# Mutating a minibinder against NirD

The surface covered by this 65-residue minibinder centres on an exposed β-strand of NirD, the nitrite reductase small subunit from Alteromonadaceae. The strand is largely nonpolar, with acidic residues nearby and a tyrosine and an arginine on a neighbouring helix.

Target sequence: MTTVSVIEKPAVALVDVCAVSDLIINSGVCALIDERQVAIFAIQTPSSEQKEATLSVYALSNWDPIGKANVMYRGLLGSMQQQPMICSPLYKQHYSLLTGQCFEDESVHLDVYECVIADDKVWISVA

Starting binder: MSNYSARLRKENGVYILTVQDGEYPLIARALARSKEKLKEWLKDFVDDEEDLQELEEFVEENEEN

Co-folded model of the target and the binder:
């Protein structure tokens, strides 16, 4: 698939949310964007054969649909099924940071938002 | 009543509120472009009405550190 196929993704408004330095390494913060709470996780992972660690950021809904509370930013980060994941602090369900899929319940997922780092800032689309 | 420690700063139009429970090493951080949104977040974070009111007053009355 080439970039010519971008018709399905019309103008996506990325919002300048914060500086990268406002994130908590290997933890989450809660960004209030429009009418949404967005959990932003910063995971410092070693790059292959490089001296410097790399920072990966993920943005997901802060609403835990199983716990019925805005708590995902406080969850425990880890890895499950070869994917980065977040464990809910309430009922210990695990969600993929890549897809939002709940590992324990196929009918449950978190919204995942586009999140990029540019100019030392975190940019997110909630649309 | 548990002792919350709170710090509010503003950088590049973004308020950064950090709240810590003095009893445990729990750090909660919220980012918003308005104090009103931070106070909405506090309502989801803090259950005790007296603690909530104290933190809301802190957010309303404080500026950058």
């Amino acid at each position: 698939m080439t970039t010519v196929s971008v018709i399905e993704k019309p103008a996506v408004a990325l919002v300048d949310v914060c500086a990268v330095s406002d994130l908590i390494i290997n933890s989450g913060v809660c960004a209030l964007i429009d009418e949404r709470q967005v959990a932003i996780f910063a995971i410092q992972t070693p790059s292959s054969e490089q001296k410097e660690a790399t920072l990966s950021v993920y943005a997901l809904s802060n609403w835990d649909p199983i716990g019925k509370a805005n708590v995902m930013y406080r969850g425990l980060l880890g890895s499950m099924q070869q994917q980065p994941m977040i464990c809910s602090p309430l009922y210990k369900q695990h969600y993929s940071l890549l897809t939002g899929q709940c590992f324990e319940d196929e009918s449950v997922h978190l919204d995942v938002y586009e999140c990029v780092i540019a100019d030392d800032k975190v940019w997110i689309s909630v649309a | 009543m548990s002792n919350y420690s709170a710090r509010l700063r503003k950088e590049n139009g973004v308020y950064i509120l950090t709240v810590q429970d003095g009893e445990y090493p729990l750090i909660a951080r919220a980012l918003a472009r308005s104090k009103e949104k931070l106070k909405e977040w506090l309502k989801d974070f803090v259950d005790d009405e007296e603690d909530l009111q104290e933190l809301e007053e802190f957010v309303e009355e404080n500026e950058e550190n």

The binder's third strand pairs with target Cys30 and Leu32 through backbone hydrogen bonds, and its first helix lies alongside. All structures and effects on binding here are computational predictions, not measurements. Each variant is built from and compared with the reference, the best design so far. Mutations are always in the binder, and NirD residues are marked as the target's.

## 1. Arg9 to Gly, Ile16 to Val, Ala32 to Gln, Asp44 to Asn

Arg9 forms a salt bridge with target Asp22, which Ile16 also touches. Ala32 rests on target Leu32, and Asp44 hydrogen bonds to target Gln37 and Asn70. Predicted affinity falls sharply, and no reliable pose emerges. Losing the salt bridge or crowding position 32 could each be responsible.

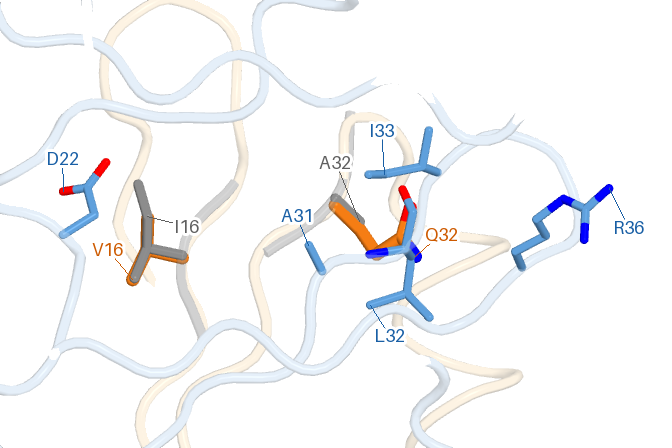
Ala32 to Gln and Ile16 to Val, laid onto the reference pose near target Asp22 and Leu32, with old side chains gray, new ones orange and target residues blue. Dashes in these pictures mark polar contacts in a single prediction; the text counts only contacts that most of the models share.

## 2. Ala28 to Val, Ala32 to Trp

Both alanines lie in the pairing strand, Ala28 against target Tyr73 and Ala32 against target Leu32. The variant underperforms badly in silico and cannot be placed with confidence. Tryptophan is the larger change and may not fit where a methyl group sat.

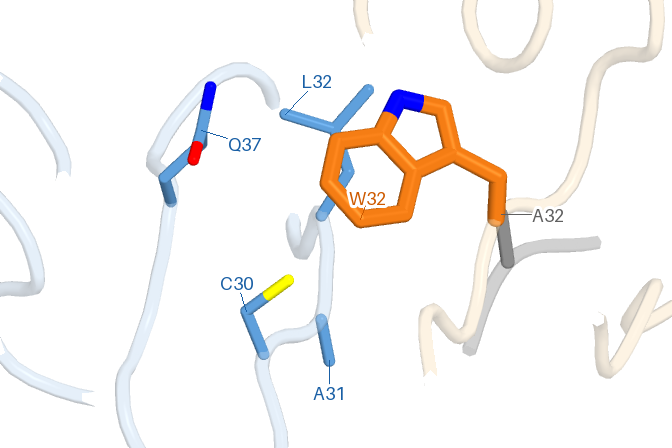
Ala32 to Trp beside target Leu32 and Gln37.

## 3. Val14 to Ala, Ala30 to Met

Val14, in the second strand, grazes target Val17, while Ala30 just reaches target Cys30 and Leu32. The pair is expected to reduce affinity greatly, leaving the pose uncertain. Methionine may crowd the paired strands, or trimming Val14 may loosen the binder's sheet.

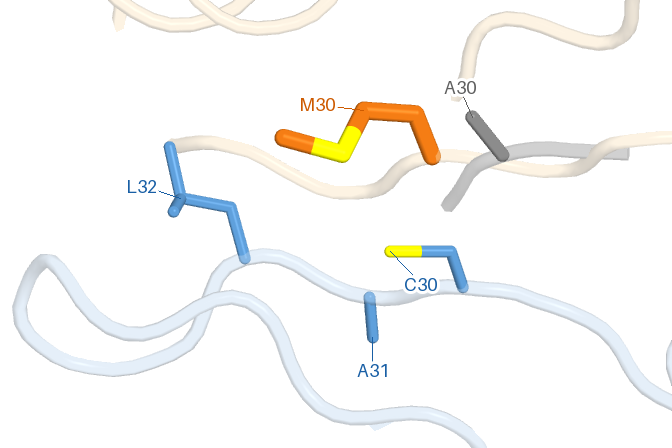
Ala30 to Met near target Cys30 and Leu32.

## 4. Leu31 to Phe, Phe45 to Glu

Leu31 makes the backbone bonds to target Cys30 and Leu32 and sits on target Cys18, Val29 and Ala31. Phe45, in the first helix, only brushes target Tyr73 and Arg74. Predicted affinity rises, and this variant becomes the reference.

Phe31 keeps leucine's contacts and extends to target Asp22. Glu45 lies against target Tyr73, hydrogen bonds to it and forms a salt bridge with target Arg74. Fuller nonpolar coverage and a matched charge could both help, apparently outweighing the contacts lost between Ile16 and target Asp22 and between Lys37 and target Leu32.

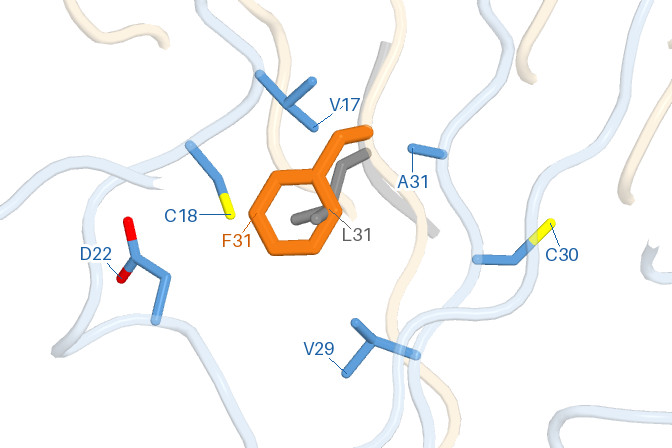
Leu31 to Phe among target Cys18, Asp22, Val29 and Ala31.

## 5. Arg7 to Lys, Gly22 to Lys

Neither Arg7, in the first strand, nor Gly22, in a loop, touches the target consistently. The variant outperforms the reference in silico and replaces it. The lysines make no lasting contact either, so the interface offers no explanation.

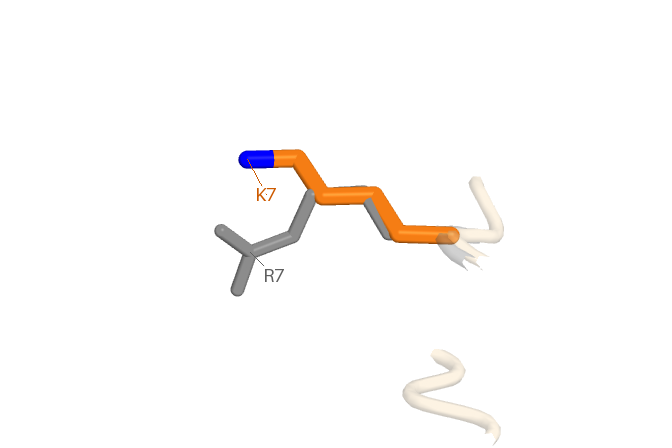
Arg7 to Lys, with no target residue close enough to draw.

## 6. Phe31 to Arg, Asp44 to Ala

Phe31 covers the patch around target Cys18 and Val29, and Asp44 bonds to target Gln37 and Asn70. Predicted affinity falls steeply, with no dependable pose. A charged group on that nonpolar patch is a likely cost, although the aspartate's hydrogen bonding is removed too.

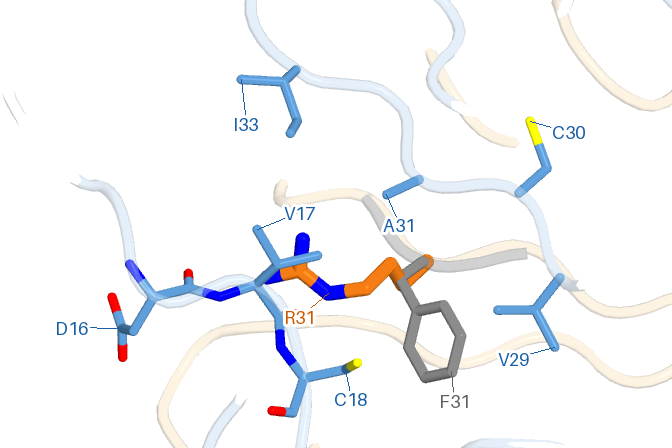
Phe31 to Arg, laid onto the reference pose near target Cys18, Val29 and Ala31.

## 7. Ala28 to Leu, Trp41 to Ile

Ala28 touches target Tyr73, while Trp41 reaches from the first helix across target Cys30, Leu32 and Tyr73. In silico, the variant underperforms by a wide margin and finds no convincing placement. Isoleucine probably cannot fill the space left by the broad indole ring, though Leu28 may contribute.

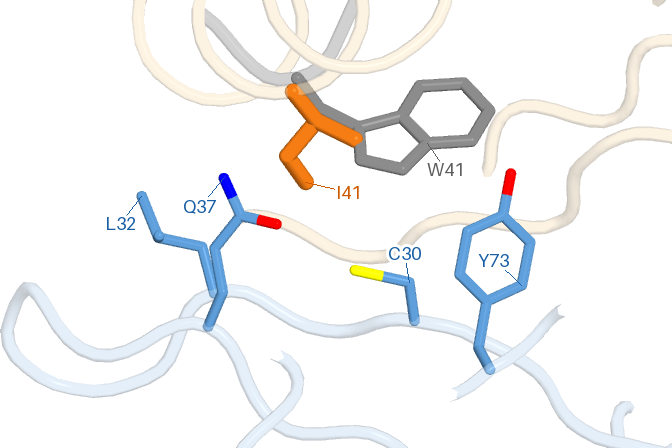
Trp41 to Ile near target Cys30, Leu32 and Tyr73.

## 8. Ala28 to Ile, Asp44 to Asn

Ala28 meets target Tyr73, and Asp44 bonds to target Gln37 and Asn70. Predicted affinity holds about steady, so the reference stays.

Ile28 still contacts target Tyr73, but Asn44 only skims target Gln37. Elsewhere, Ile27 leaves target Ile24, Trp41 leaves target Cys30, and Glu11 approaches the like charge of target Asp22. Position 28 appears to have room to spare, and the hydrogen bonds at 44 seem dispensable.

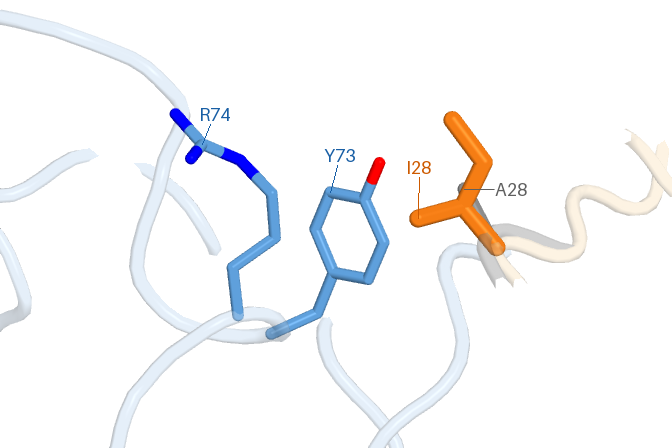
Ala28 to Ile beside target Tyr73 and Arg74.

## 9. Ala28 to Ile, Arg29 to Gln

Ala28 borders target Tyr73. Arg29 lies across target Ile24 and Val29, hydrogen bonds to the backbone of target Asp22 and pairs with target Cys30. The mutations are expected to reduce affinity substantially.

Gln29 retains these contacts except target Ile24, and Asp44 loses its bond to target Asn70. Since Ile28 was tolerated in variant 8, suspicion falls on glutamine, which lacks arginine's reach and its positive charge near an acidic surface.

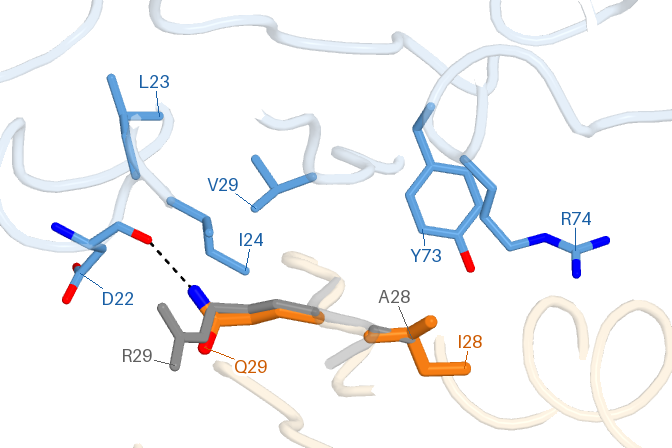
Arg29 to Gln and Ala28 to Ile near target Asp22, Ile24, Val29 and Tyr73.

## 10. Ala30 to Leu, Glu45 to Ile

Ala30 lightly touches target Cys30, and Glu45 engages target Tyr73 and Arg74. Predicted affinity falls far, and the pose is unresolved. Isoleucine can form neither the hydrogen bond nor the salt bridge, while leucine may crowd position 30, as methionine might have done.

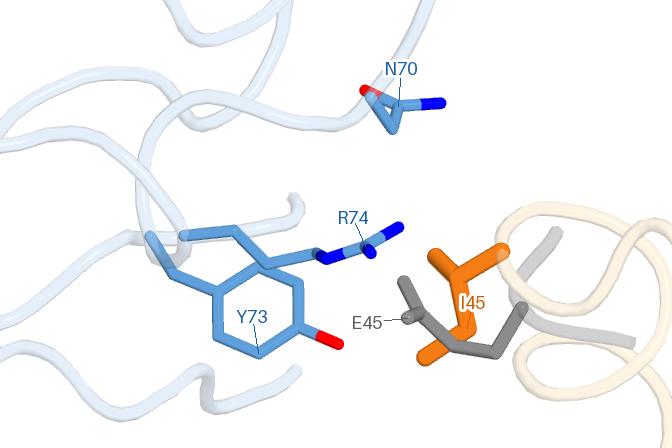
Glu45 to Ile beside target Tyr73 and Arg74.

## 11. Glu11 to Asn, Thr18 to Asp, Ala28 to Lys, Glu63 to Leu

Of these residues, only Ala28 has a consistent partner, target Tyr73. The combination is expected to enhance affinity and is carried forward as the reference.

Asn11 hydrogen bonds to target Asp22, and Ile16 regains contact there, while Ile27 slips off target Ile24. Lys28 lies along target Tyr73 and Arg74 despite sharing the arginine's charge. Asp18 and Leu63 stay clear of the target. A neutral hydrogen-bond donor plausibly suits target Asp22 better than another acid, but no mutation can be credited individually.

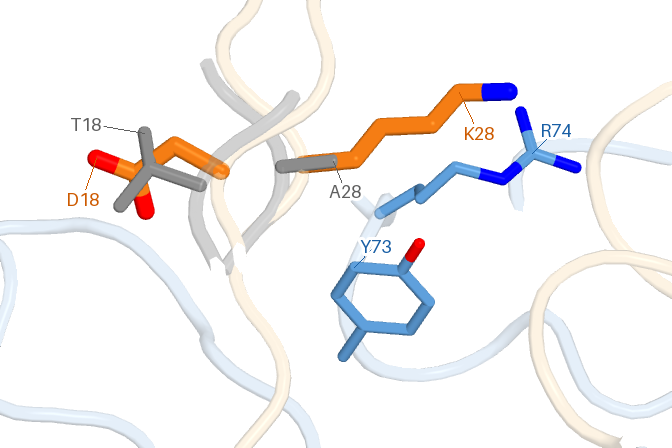
Ala28 to Lys and Thr18 to Asp, with target Tyr73 and Arg74.

## 12. Asn11 to Arg, Ile27 to Thr, Lys28 to Asp, Phe31 to Ile

Asn11 bonds to target Asp22, Ile27 grazes target Ile24, Lys28 contacts target Tyr73 and Arg74, and Phe31 covers the nonpolar patch. The variant performs much like the reference in silico and is not kept.

Arg11 only brushes target Ser21 and Asp22, Thr27 has no stable partner, and Asp28 retains target Tyr73. Ile31 preserves the strand pairing and contacts with target Cys18, Val29 and Ala31. Position 28 thus seems to accept either charge, and position 31 need not be aromatic, although gains and losses might cancel.

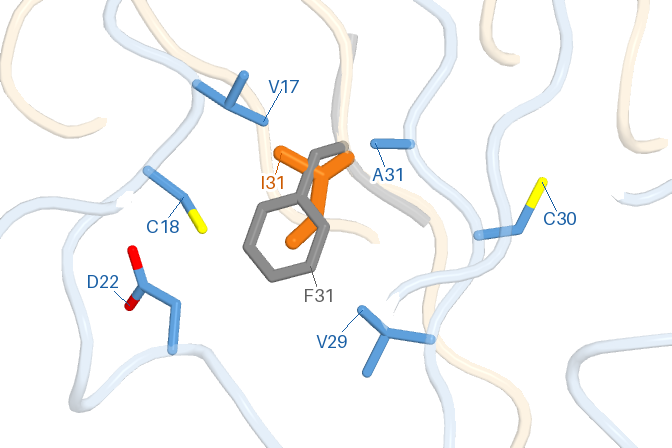
Phe31 to Ile over target Cys18, Val29 and Ala31.

## 13. Asn11 to Tyr, Lys37 to His

Asn11 bonds to target Asp22. Lys37, in the first helix, leans on target Leu32 and hydrogen bonds to the backbone of target Asp34. Predicted affinity falls.

Tyr11 makes no steady contact, His37 keeps only target Leu32, and Ile16 loses target Asp22. Because variant 12 gave up the Asn11 bond without net cost, the shorter histidine's failure to reach the target backbone may matter more.

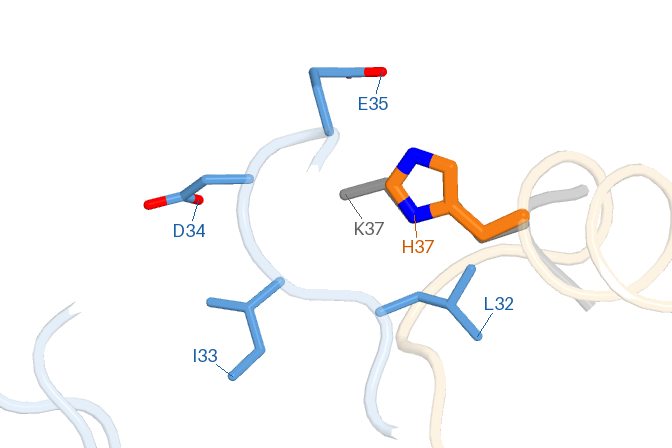
Lys37 to His near target Leu32 and Asp34.

## 14. Leu26 to Ala, Ala30 to Glu, Phe31 to Val, Arg33 to Lys

Leu26, in a loop, rests against target Arg74, Ala30 grazes target Cys30, and Phe31 covers the nonpolar patch. Arg33 forms a salt bridge with target Asp16 and bonds to its backbone. The variant underperforms severely in silico, without a trustworthy pose. Shrinking two nonpolar side chains while putting a charge at position 30 offers several possible causes.

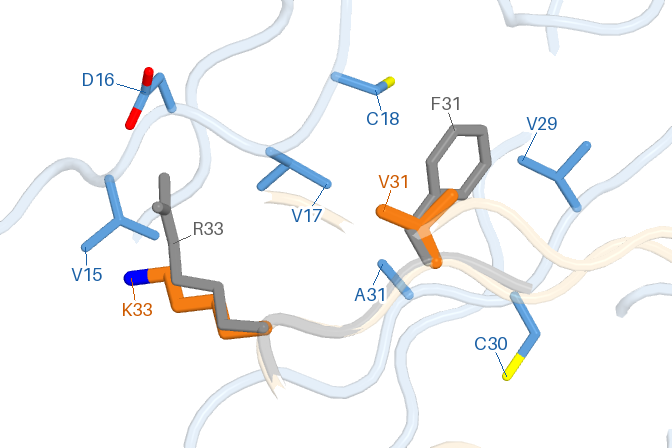
Phe31 to Val and Arg33 to Lys, laid onto the reference pose near target Asp16, Cys18 and Val29.

## 15. Leu26 to Ile, Phe31 to Tyr, Ala32 to Gly, Glu45 to Arg

Leu26 and Glu45 both meet target Arg74, Phe31 sits on the patch around target Val29, and Ala32 touches target Leu32. A large reduction in affinity is expected, and no clear pose forms. Arg45 would turn a salt bridge into repulsion, glycine could loosen the strand, and tyrosine's hydroxyl may fit poorly.

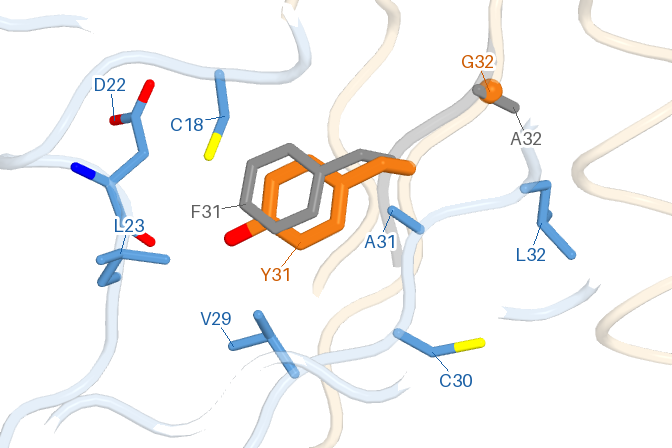
Phe31 to Tyr and Ala32 to Gly, laid onto the reference pose near target Cys18, Asp22 and Leu32.

## 16. Lys28 to Gln, Trp41 to Asp

Lys28 runs along target Tyr73 and Arg74, and Trp41 spans target Cys30, Leu32 and Tyr73. Predicted affinity falls drastically, leaving the placement in doubt. Position 28 has accepted varied side chains, so the likelier cause is a small acid replacing a large nonpolar ring.

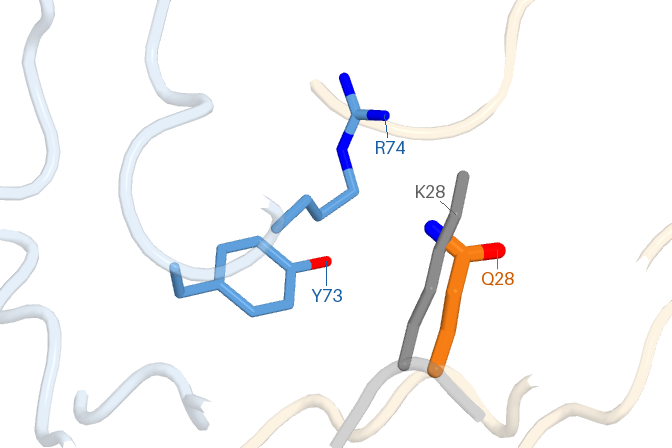
Lys28 to Gln, laid onto the reference pose beside target Tyr73 and Arg74.

## 17. Arg29 to Phe, Phe31 to Met

Both residues pair with the target strand and touch target Asp22 and Val29. The variant underperforms heavily in silico, with no settled pose. Phenylalanine lacks arginine's charge and hydrogen-bond donors. Leucine and isoleucine were both workable at 31, making position 29 the stronger suspect, though methionine is not cleared.

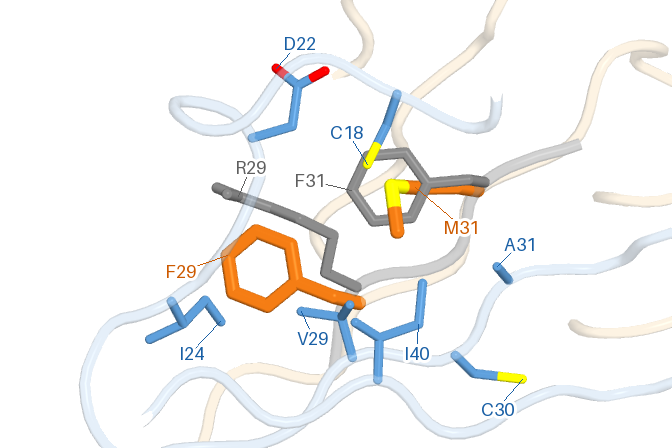
Arg29 to Phe and Phe31 to Met near target Cys18, Asp22, Ile24 and Val29.

## 18. Ile16 to Val, Asp44 to Gly

Ile16 contacts target Asp22, and Asp44 bonds to target Gln37 and Asn70. Predicted affinity is essentially unchanged, and the reference stands. Val16 just reaches target Asp22, while Gly44 loses both partners. These contacts appear to contribute little, pointing to the other mutations in variants 1 and 6.

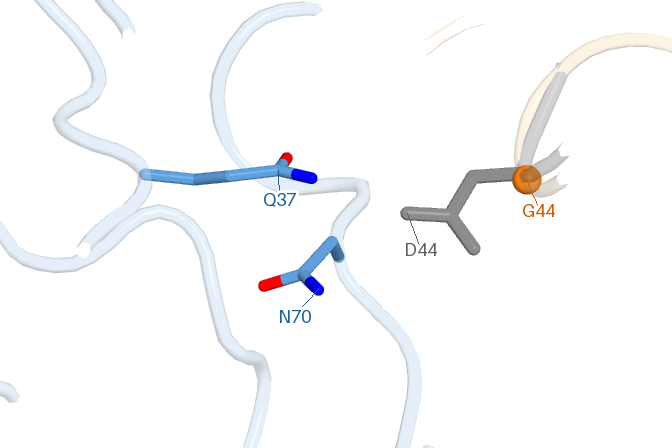
Asp44 to Gly near target Gln37 and Asn70.

## What NirD wants from a binder

The best design is variant 11, which also carries the mutations of variants 4 and 5. It far outperforms the starting binder in silico, with a confidently predicted interface.

Final binder: MSNYSAKLRKNNGVYILDVQDKEYPLIKRAFARSKEKLKEWLKDEVDDEEDLQELEEFVEENLEN

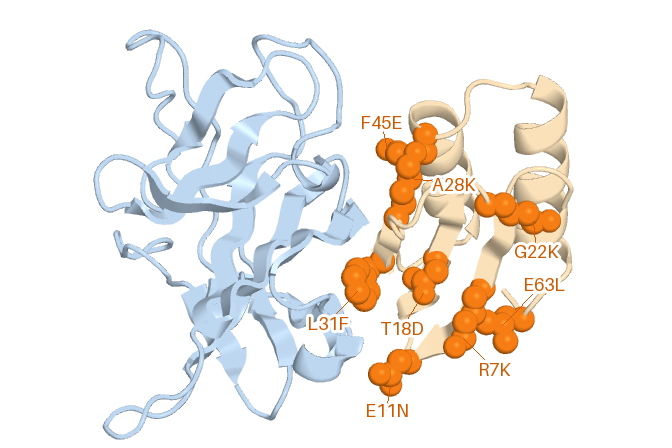
The final complex, with the target pale blue, the binder pale orange and side chains that differ from the start as orange spheres.

The predictions favor a binder strand paired with target Cys30 and Leu32. Along it, they favor arginine at 29, alanine at 30 and 32, and a sizeable nonpolar residue such as phenylalanine or isoleucine at 31. From the helix, Trp41 covers target Cys30, Leu32 and Tyr73, Glu45 complements target Arg74, and Lys37 reaches the backbone of target Asp34. Arg9 and Asn11 meet target Asp22, and Arg33 meets target Asp16. Positions 16, 28 and 44 look more forgiving.

The predictions argue against bulk at 30 or 32, charge at 31, a smaller residue at 41, a positive charge at 45 and replacing Arg29. Because every variant combines mutations, these preferences remain inferences about individual positions.